Side-chain requirements for a minibinder against ribosomal protein uL24

The site considered here poses a problem of mixed chemistry. Its strands and short helix intersperse leucine, valine and methionine with lysine and arginine, so a partner must cover nonpolar surface while accommodating positive charge close by. The target is uL24, a protein of the large subunit of the bacterial ribosome, and the binder is a helical design of 72 residues. All structures and outcomes described here are model predictions that have not been tested experimentally.

Target sequence: MASSNQKNKLHVKTGDRVLVISGKDKGKIGNIKKTLLKASRVVVEGVNIVTKAMKPNPMKNIQGGLVKLEAPINASNVMLYCSKCEKPSRIRHEVLESGRKVRVCKKCGEQVD

Starting binder sequence: QSPAERARRQRIVDEATAEFRRRLAEFADMDDGDRYENAMRIWMEFGDEASRSLDPITAIAVLRRPTEVIFQ

This is the structural model for those sequences.
Amino acid sequence: MASSNQKNKLHVKTGDRVLVISGKDKGKIGNIKKTLLKASRVVVEGVNIVTKAMKPNPMKNIQGGLVKLEAPINASNVMLYCSKCEKPSRIRHEVLESGRKVRVCKKCGEQVD
Amino acid sequence: QSPAERARRQRIVDEATAEFRRRLAEFADMDDGDRYENAMRIWMEFGDEASRSLDPITAIAVLRRPTEVIFQ
């Protein structure tokens, strides 16, 4: 694996749809909410949820509740998920005729960007 | 719930959110991982304090607001 300056880059970015490939949330699919480049972690919607429970108060007929927040997971635990292929996929980079770089699904060529 | 109760709850939520932002500003120069971890720690602390001192409806709102506007 390359190391050098790539420790400030991840194979995924905010908005990408990813599959969790290892750990307790293996098999879940979600969108990246945030990348933590220095920590090499990502926050994925619906994955690694921390929950705070508020106690009910039956004396006042008050029902408790839950408040949820996604905690980061290691970026190595996710792969980009191609919606067209419906499979985890690696990407390749293409340069469009405009000169703009985009990421495409390595298998089907669908533009991820 | 009465208009006065809604206003009181909203004031409490607004004050808590402002305090959350003030505490987060202390970490503005840290890297993104450290900022996120500190934000989560503060979130947990607010939840613990809210559950001790507030009714559950207000406590949920105090904790839910940062998840909507700060953890983006």

The binder meets the target mainly through its second and third helices. Each mutant is made from, and compared with, the baseline, meaning the best design up to that point. Swaps always refer to binder residues.

When D48→R is introduced into the starting design, predicted binding declines. D48, in the second helix, forms a salt bridge with target K52, whereas the mutant has no reliably modelled pose. Arginine puts a positive charge opposite the lysine, which plausibly turns attraction into repulsion.

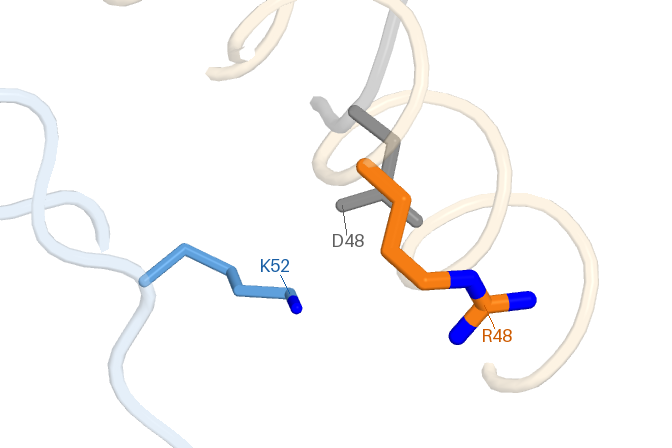
D48→R beside target K52, with the old side chain in gray, the new one in orange and target residues in blue. The close-ups each come from a single predicted structure, whose polar contacts are dashed; the description keeps to bonds found in a majority of the models.

Y36→H + E37→D likely makes a poorer binder than the baseline. In the second helix, Y36 lies against target K34, L36, V43 and P72 and hydrogen-bonds to the backbone of E70, while its neighbour E37 only grazes target R41. The mutant cannot be placed with confidence. Histidine may be too short to do the work of tyrosine, although this pair alone cannot separate the two swaps.

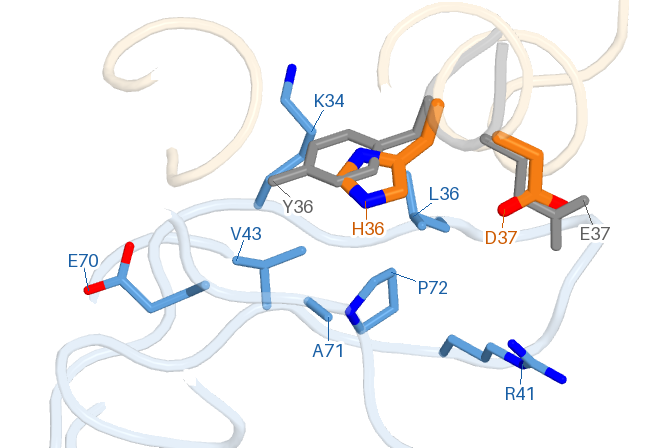
Y36→H + E37→D laid onto the baseline pose, with target K34, L36, R41, V43, E70 and P72.

The expected effect of D32→E on affinity is detrimental. D32, early in the second helix, rests against target L36 and K38 and hydrogen-bonds to the backbone of L37 and K38 in the target's short helix. With glutamate, the pose becomes uncertain. Since the charge is unchanged, the extra methylene probably carries the carboxylate out of register with that backbone.

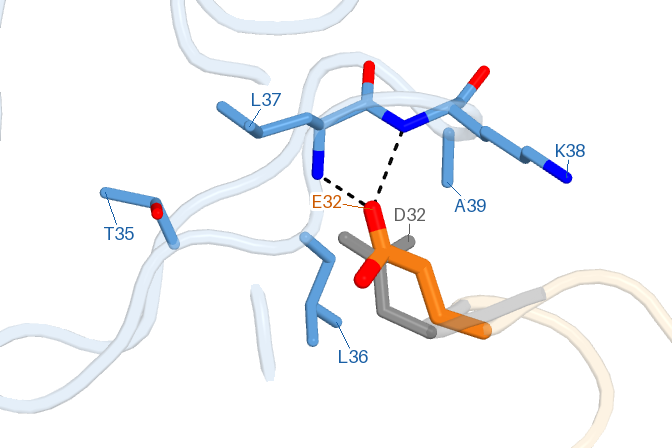
D32→E beside target L36, L37, K38 and A39.

With M44→I + L63→A, predicted binding falls sharply. M44 in the second helix and L63 in the third both lean on target K52, and L63 also covers M54 and V67. No dependable pose remains. Alanine removes much of a nonpolar side chain and isoleucine replaces a flexible one with a branched one, so either could be responsible.

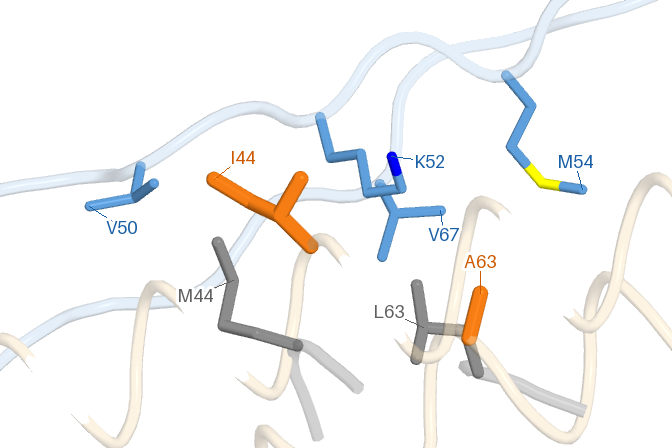
M44→I + L63→A among target V50, K52, M54 and V67.

I60→V + L63→I is likely on par with the baseline, which is retained. In the third helix, V60 keeps the contacts of I60 with target M54 and G65 but gives up V67. I63 still covers M54 and V67 but no longer reaches K52, and binder R64 now settles against V67. This patch appears to tolerate modest reshaping among aliphatic side chains.

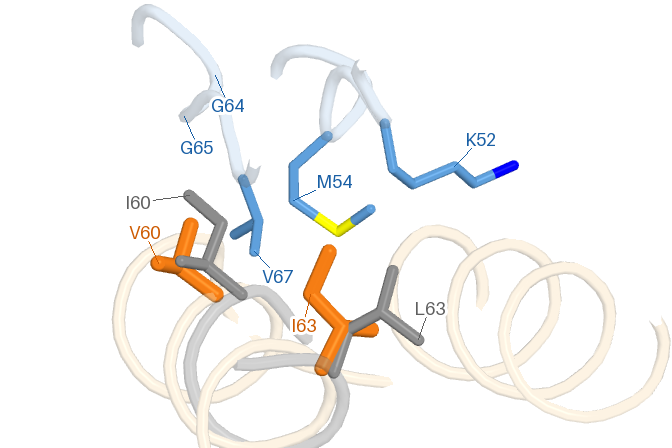
I60→V + L63→I beside target K52, M54, G65 and V67.

For D48→P, the computed effect on affinity is strongly detrimental. The carboxylate that pairs with target K52 is again removed, and no convincing pose is found. Proline also lacks the amide hydrogen needed within a helix, which may explain why it fares worse than arginine.

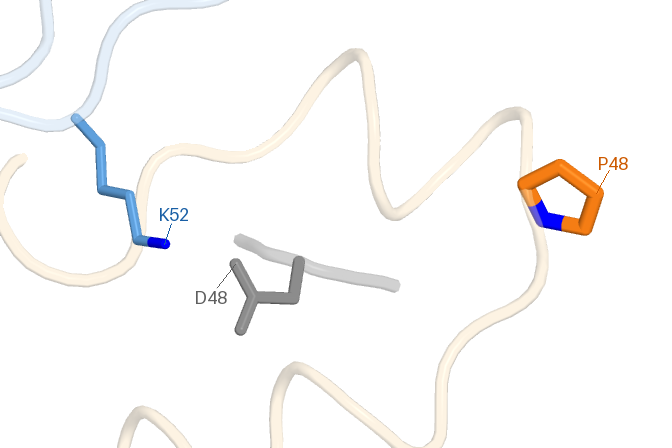
D48→P laid onto the baseline pose, with target K52.

When E37→D is introduced alone, predicted binding improves, and this mutant becomes the baseline. Where glutamate only brushed target R41, aspartate forms a salt bridge with it. The shorter side chain seems to hold the same charge in a better position. This also points to histidine at position 36 as the likely liability in the earlier pair.

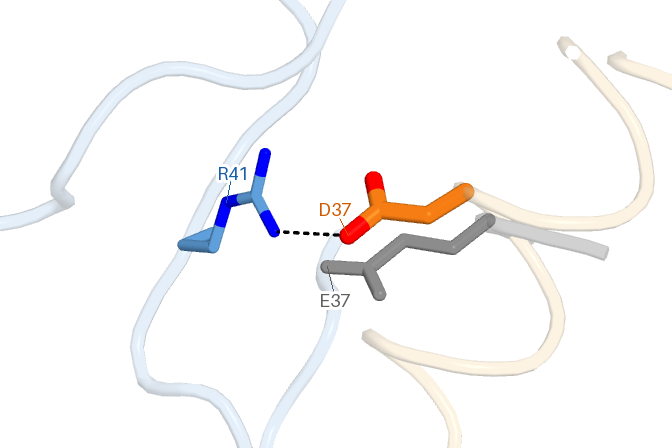
E37→D beside target R41.

R64→K probably binds about as well as the new baseline and is not adopted. R64, in the third helix, hydrogen-bonds to the backbone of target L66, while lysine makes only glancing contact with V67. That hydrogen bond therefore appears to contribute little.

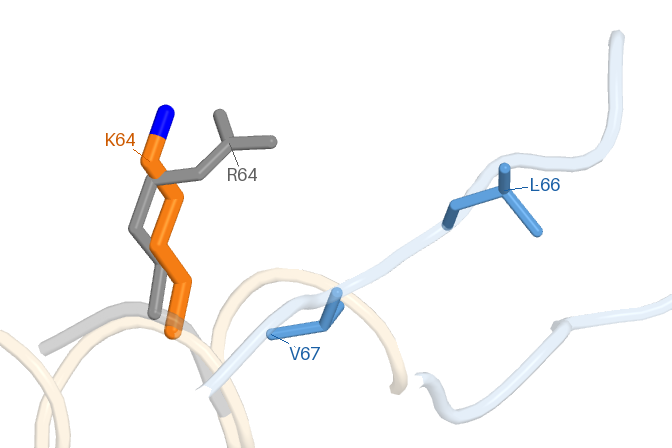
R64→K beside target L66 and V67.

The predicted effect of D32→K + G47→Q is a large loss of affinity. In this baseline, D32 hydrogen-bonds to the backbone of target A39 as well as L37 and K38, and G47, in the second helix, lies at the edge of contact with K52 and M54. The mutant has no trustworthy pose. Lysine cannot accept hydrogen bonds as a carboxylate does, and glutamine may crowd the space that glycine leaves, but their contributions are not separable.

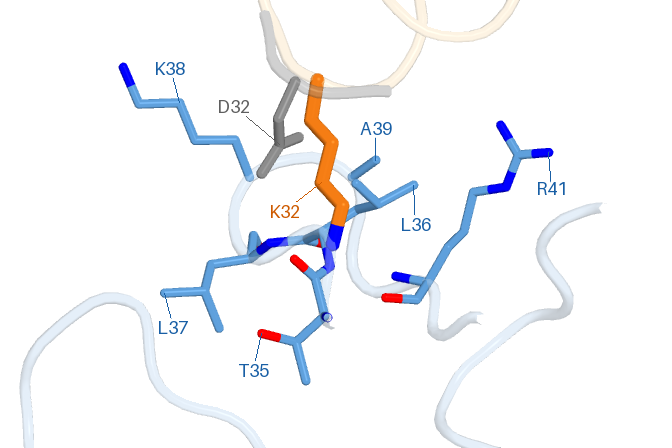
D32→K from the double mutant, laid onto the baseline pose, with target L36, L37, K38, A39 and R41.

When D32→F is introduced, modelled binding declines steeply. The hydrogen bonds from position 32 to the backbone of target L37, K38 and A39 are beyond the means of a phenyl ring, and the pose is again unresolved. Taken with glutamate and lysine, this suggests that the position needs a short hydrogen-bond acceptor.

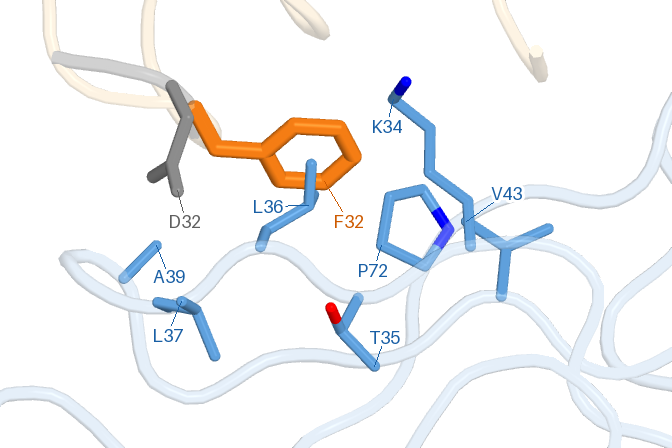
D32→F laid onto the baseline pose, with target T35, L36, L37 and A39.

Y36→F + S51→W is likely a much poorer binder than the baseline. Phenylalanine keeps the ring of Y36 but lacks the hydroxyl available to bond with the backbone of target E70. Tryptophan adds considerable bulk in the second helix, where S51 scarcely meets target M54. No pose is well supported, and either a lost hydrogen bond or crowding could account for it.

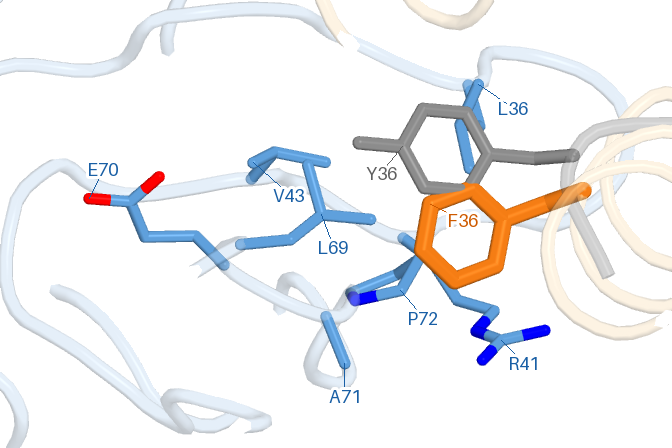
Y36→F from the double mutant, laid onto the baseline pose, with target L36, V43, E70 and P72.

The expected effect of G33→A + T67→E on affinity is severely detrimental. G33, in the second helix, sits just within reach of target L36, A39 and R41, and T67, in the third, lies against target L69. The mutant's placement is uncertain. An added methyl may obstruct a close approach, or a carboxylate may sit badly against the leucine.

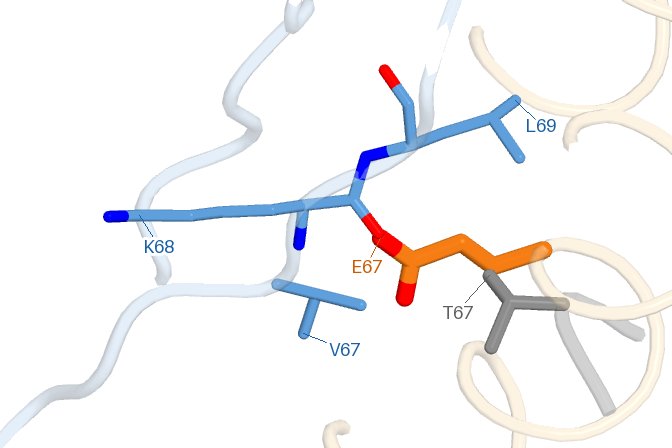
T67→E from the double mutant, laid onto the baseline pose, with target V67, K68 and L69.

With T67→L alone, predicted binding drops markedly. Leucine still contacts target L69, binder F71 gains contacts with target K33 and V43, and binder R64 loses its hydrogen bond to the backbone of target L66. These changes do not explain so large a decline, since R64→K gave up the same bond at no evident cost.

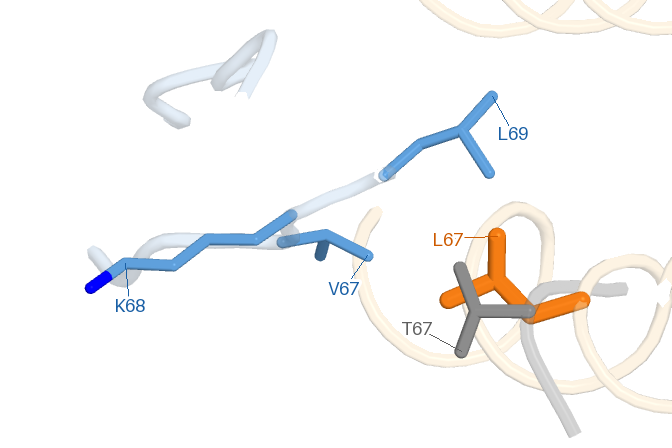
T67→L beside target V67, K68 and L69.

Y36→W + F71→V is expected to bind less well than the baseline. W36 retains target L36, V43 and P72 but loses K34 and the hydrogen bond to the E70 backbone. At the end of the third helix, V71 touches target K33 instead of L69, and the R64 hydrogen bond also disappears. A large ring at position 36 thus seems compatible with the pose, but the decline could stem from either swap.

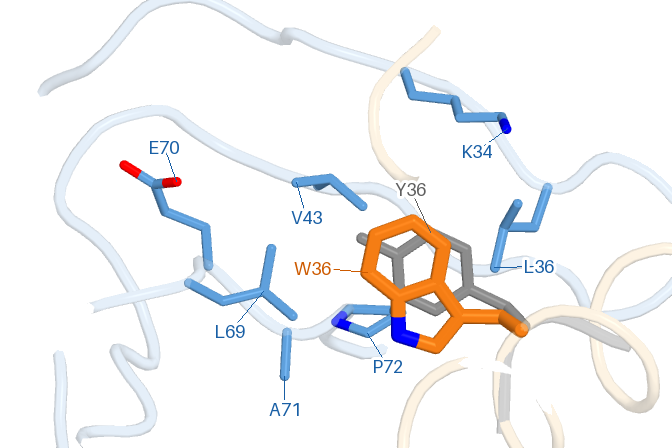
Y36→W from the double mutant, with target K34, L36, V43, E70 and P72.

For A59→G + F71→Y, the computed effect on affinity is very unfavorable. In the baseline's third helix, A59 touches target M54 and F71 touches L69, while the mutant yields no credible pose. Glycine removes a methyl and can loosen a helix, and tyrosine brings a hydroxyl to a nonpolar contact. Neither explanation is tested separately.

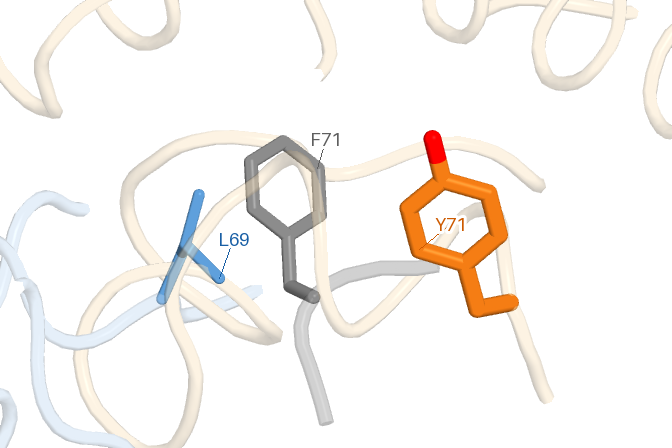
F71→Y from the double mutant, laid onto the baseline pose, with target L69.

When F46→M + P66→L is introduced, predicted binding improves greatly, and both swaps join the baseline. Neither position, in the second and third helices respectively, makes lasting contact with the target before or after. Elsewhere, binder W43 gains target K68, and binder I70 meets target L69 and forms a backbone hydrogen bond to K34. Binder M40 loses target V50, and the R64 hydrogen bond is lost. The benefit is presumably indirect: removing a proline may regularize the third helix, and methionine may alter the binder's internal packing, but neither can be credited alone.

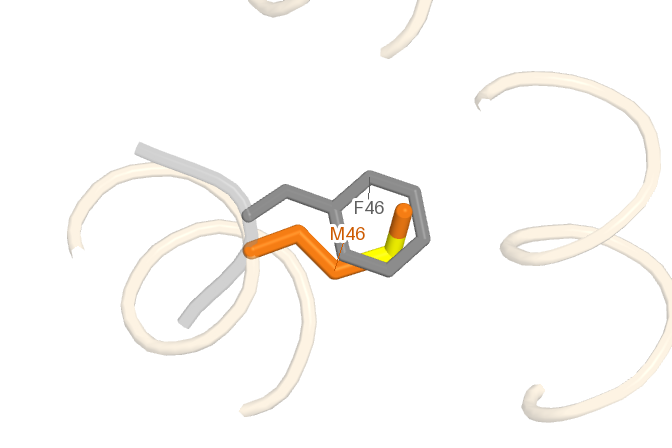
F46→M from the double mutant, with no target residue near enough to be drawn.

Y36→D + L63→I is likely far poorer than this baseline, and its pose cannot be established. Y36 spans target K34, L36, V43 and P72 and bonds to the E70 backbone, while L63 covers K52, M54 and V67. Isoleucine at position 63 was tolerated alongside V60 in the starting design, so suspicion falls mainly on aspartate, which replaces a ring with a small charged group on a largely nonpolar surface.

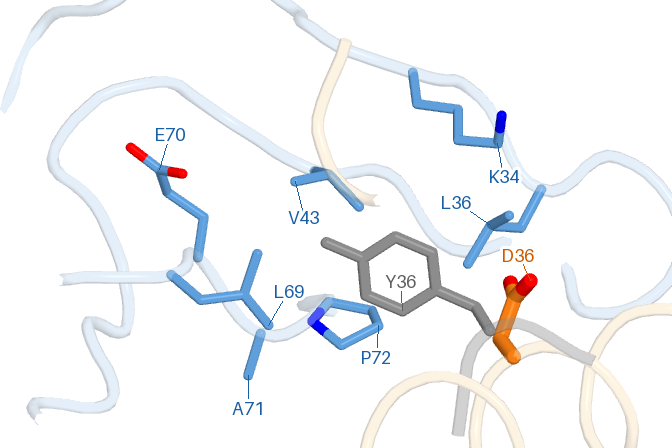
Y36→D from the double mutant, laid onto the baseline pose, with target K34, L36, V43, E70 and P72.

The best design overall carries E37→D + F46→M + P66→L. It is predicted to bind far better than the starting design, and its interface is modelled with confidence.

Final binder sequence: QSPAERARRQRIVDEATAEFRRRLAEFADMDDGDRYDNAMRIWMEMGDEASRSLDPITAIAVLRRLTEVIFQ

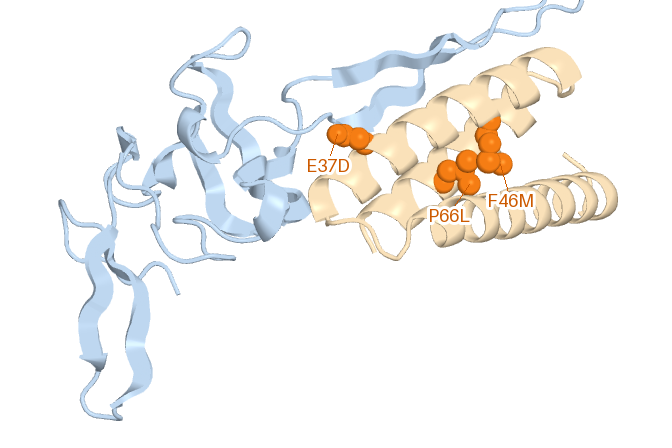
The final complex, with the target in pale blue, the binder in pale orange and side chains that differ from the start as orange spheres.

The predictions favor a binder that sets three aspartates around a nonpolar centre: D32 against the backbone of target L37, K38 and A39, D37 against R41, and D48 against K52. Length matters as well as charge, since glutamate does less well at both 32 and 37. Tyrosine is favored at 36, where it combines packing on target L36, V43 and P72 with a backbone hydrogen bond, although its replacements were all tested in pairs. In the centre, binder M40, W43, M44, I70 and F71 cover the region around target K52 and L69, while medium-sized aliphatic side chains at 60 and 63 suit target M54 and V67.

The predictions argue against bulky or positive side chains at 32, arginine or proline at 48, and leucine in place of T67. Less directly, they discourage enlarging G33, G47 or S51 and cutting back A59 or L63. Position 64 accepts either arginine or lysine. Away from the interface, they favor M46 together with L66, which suggests that the shape of the binder's helices matters alongside the chemistry of its contacts.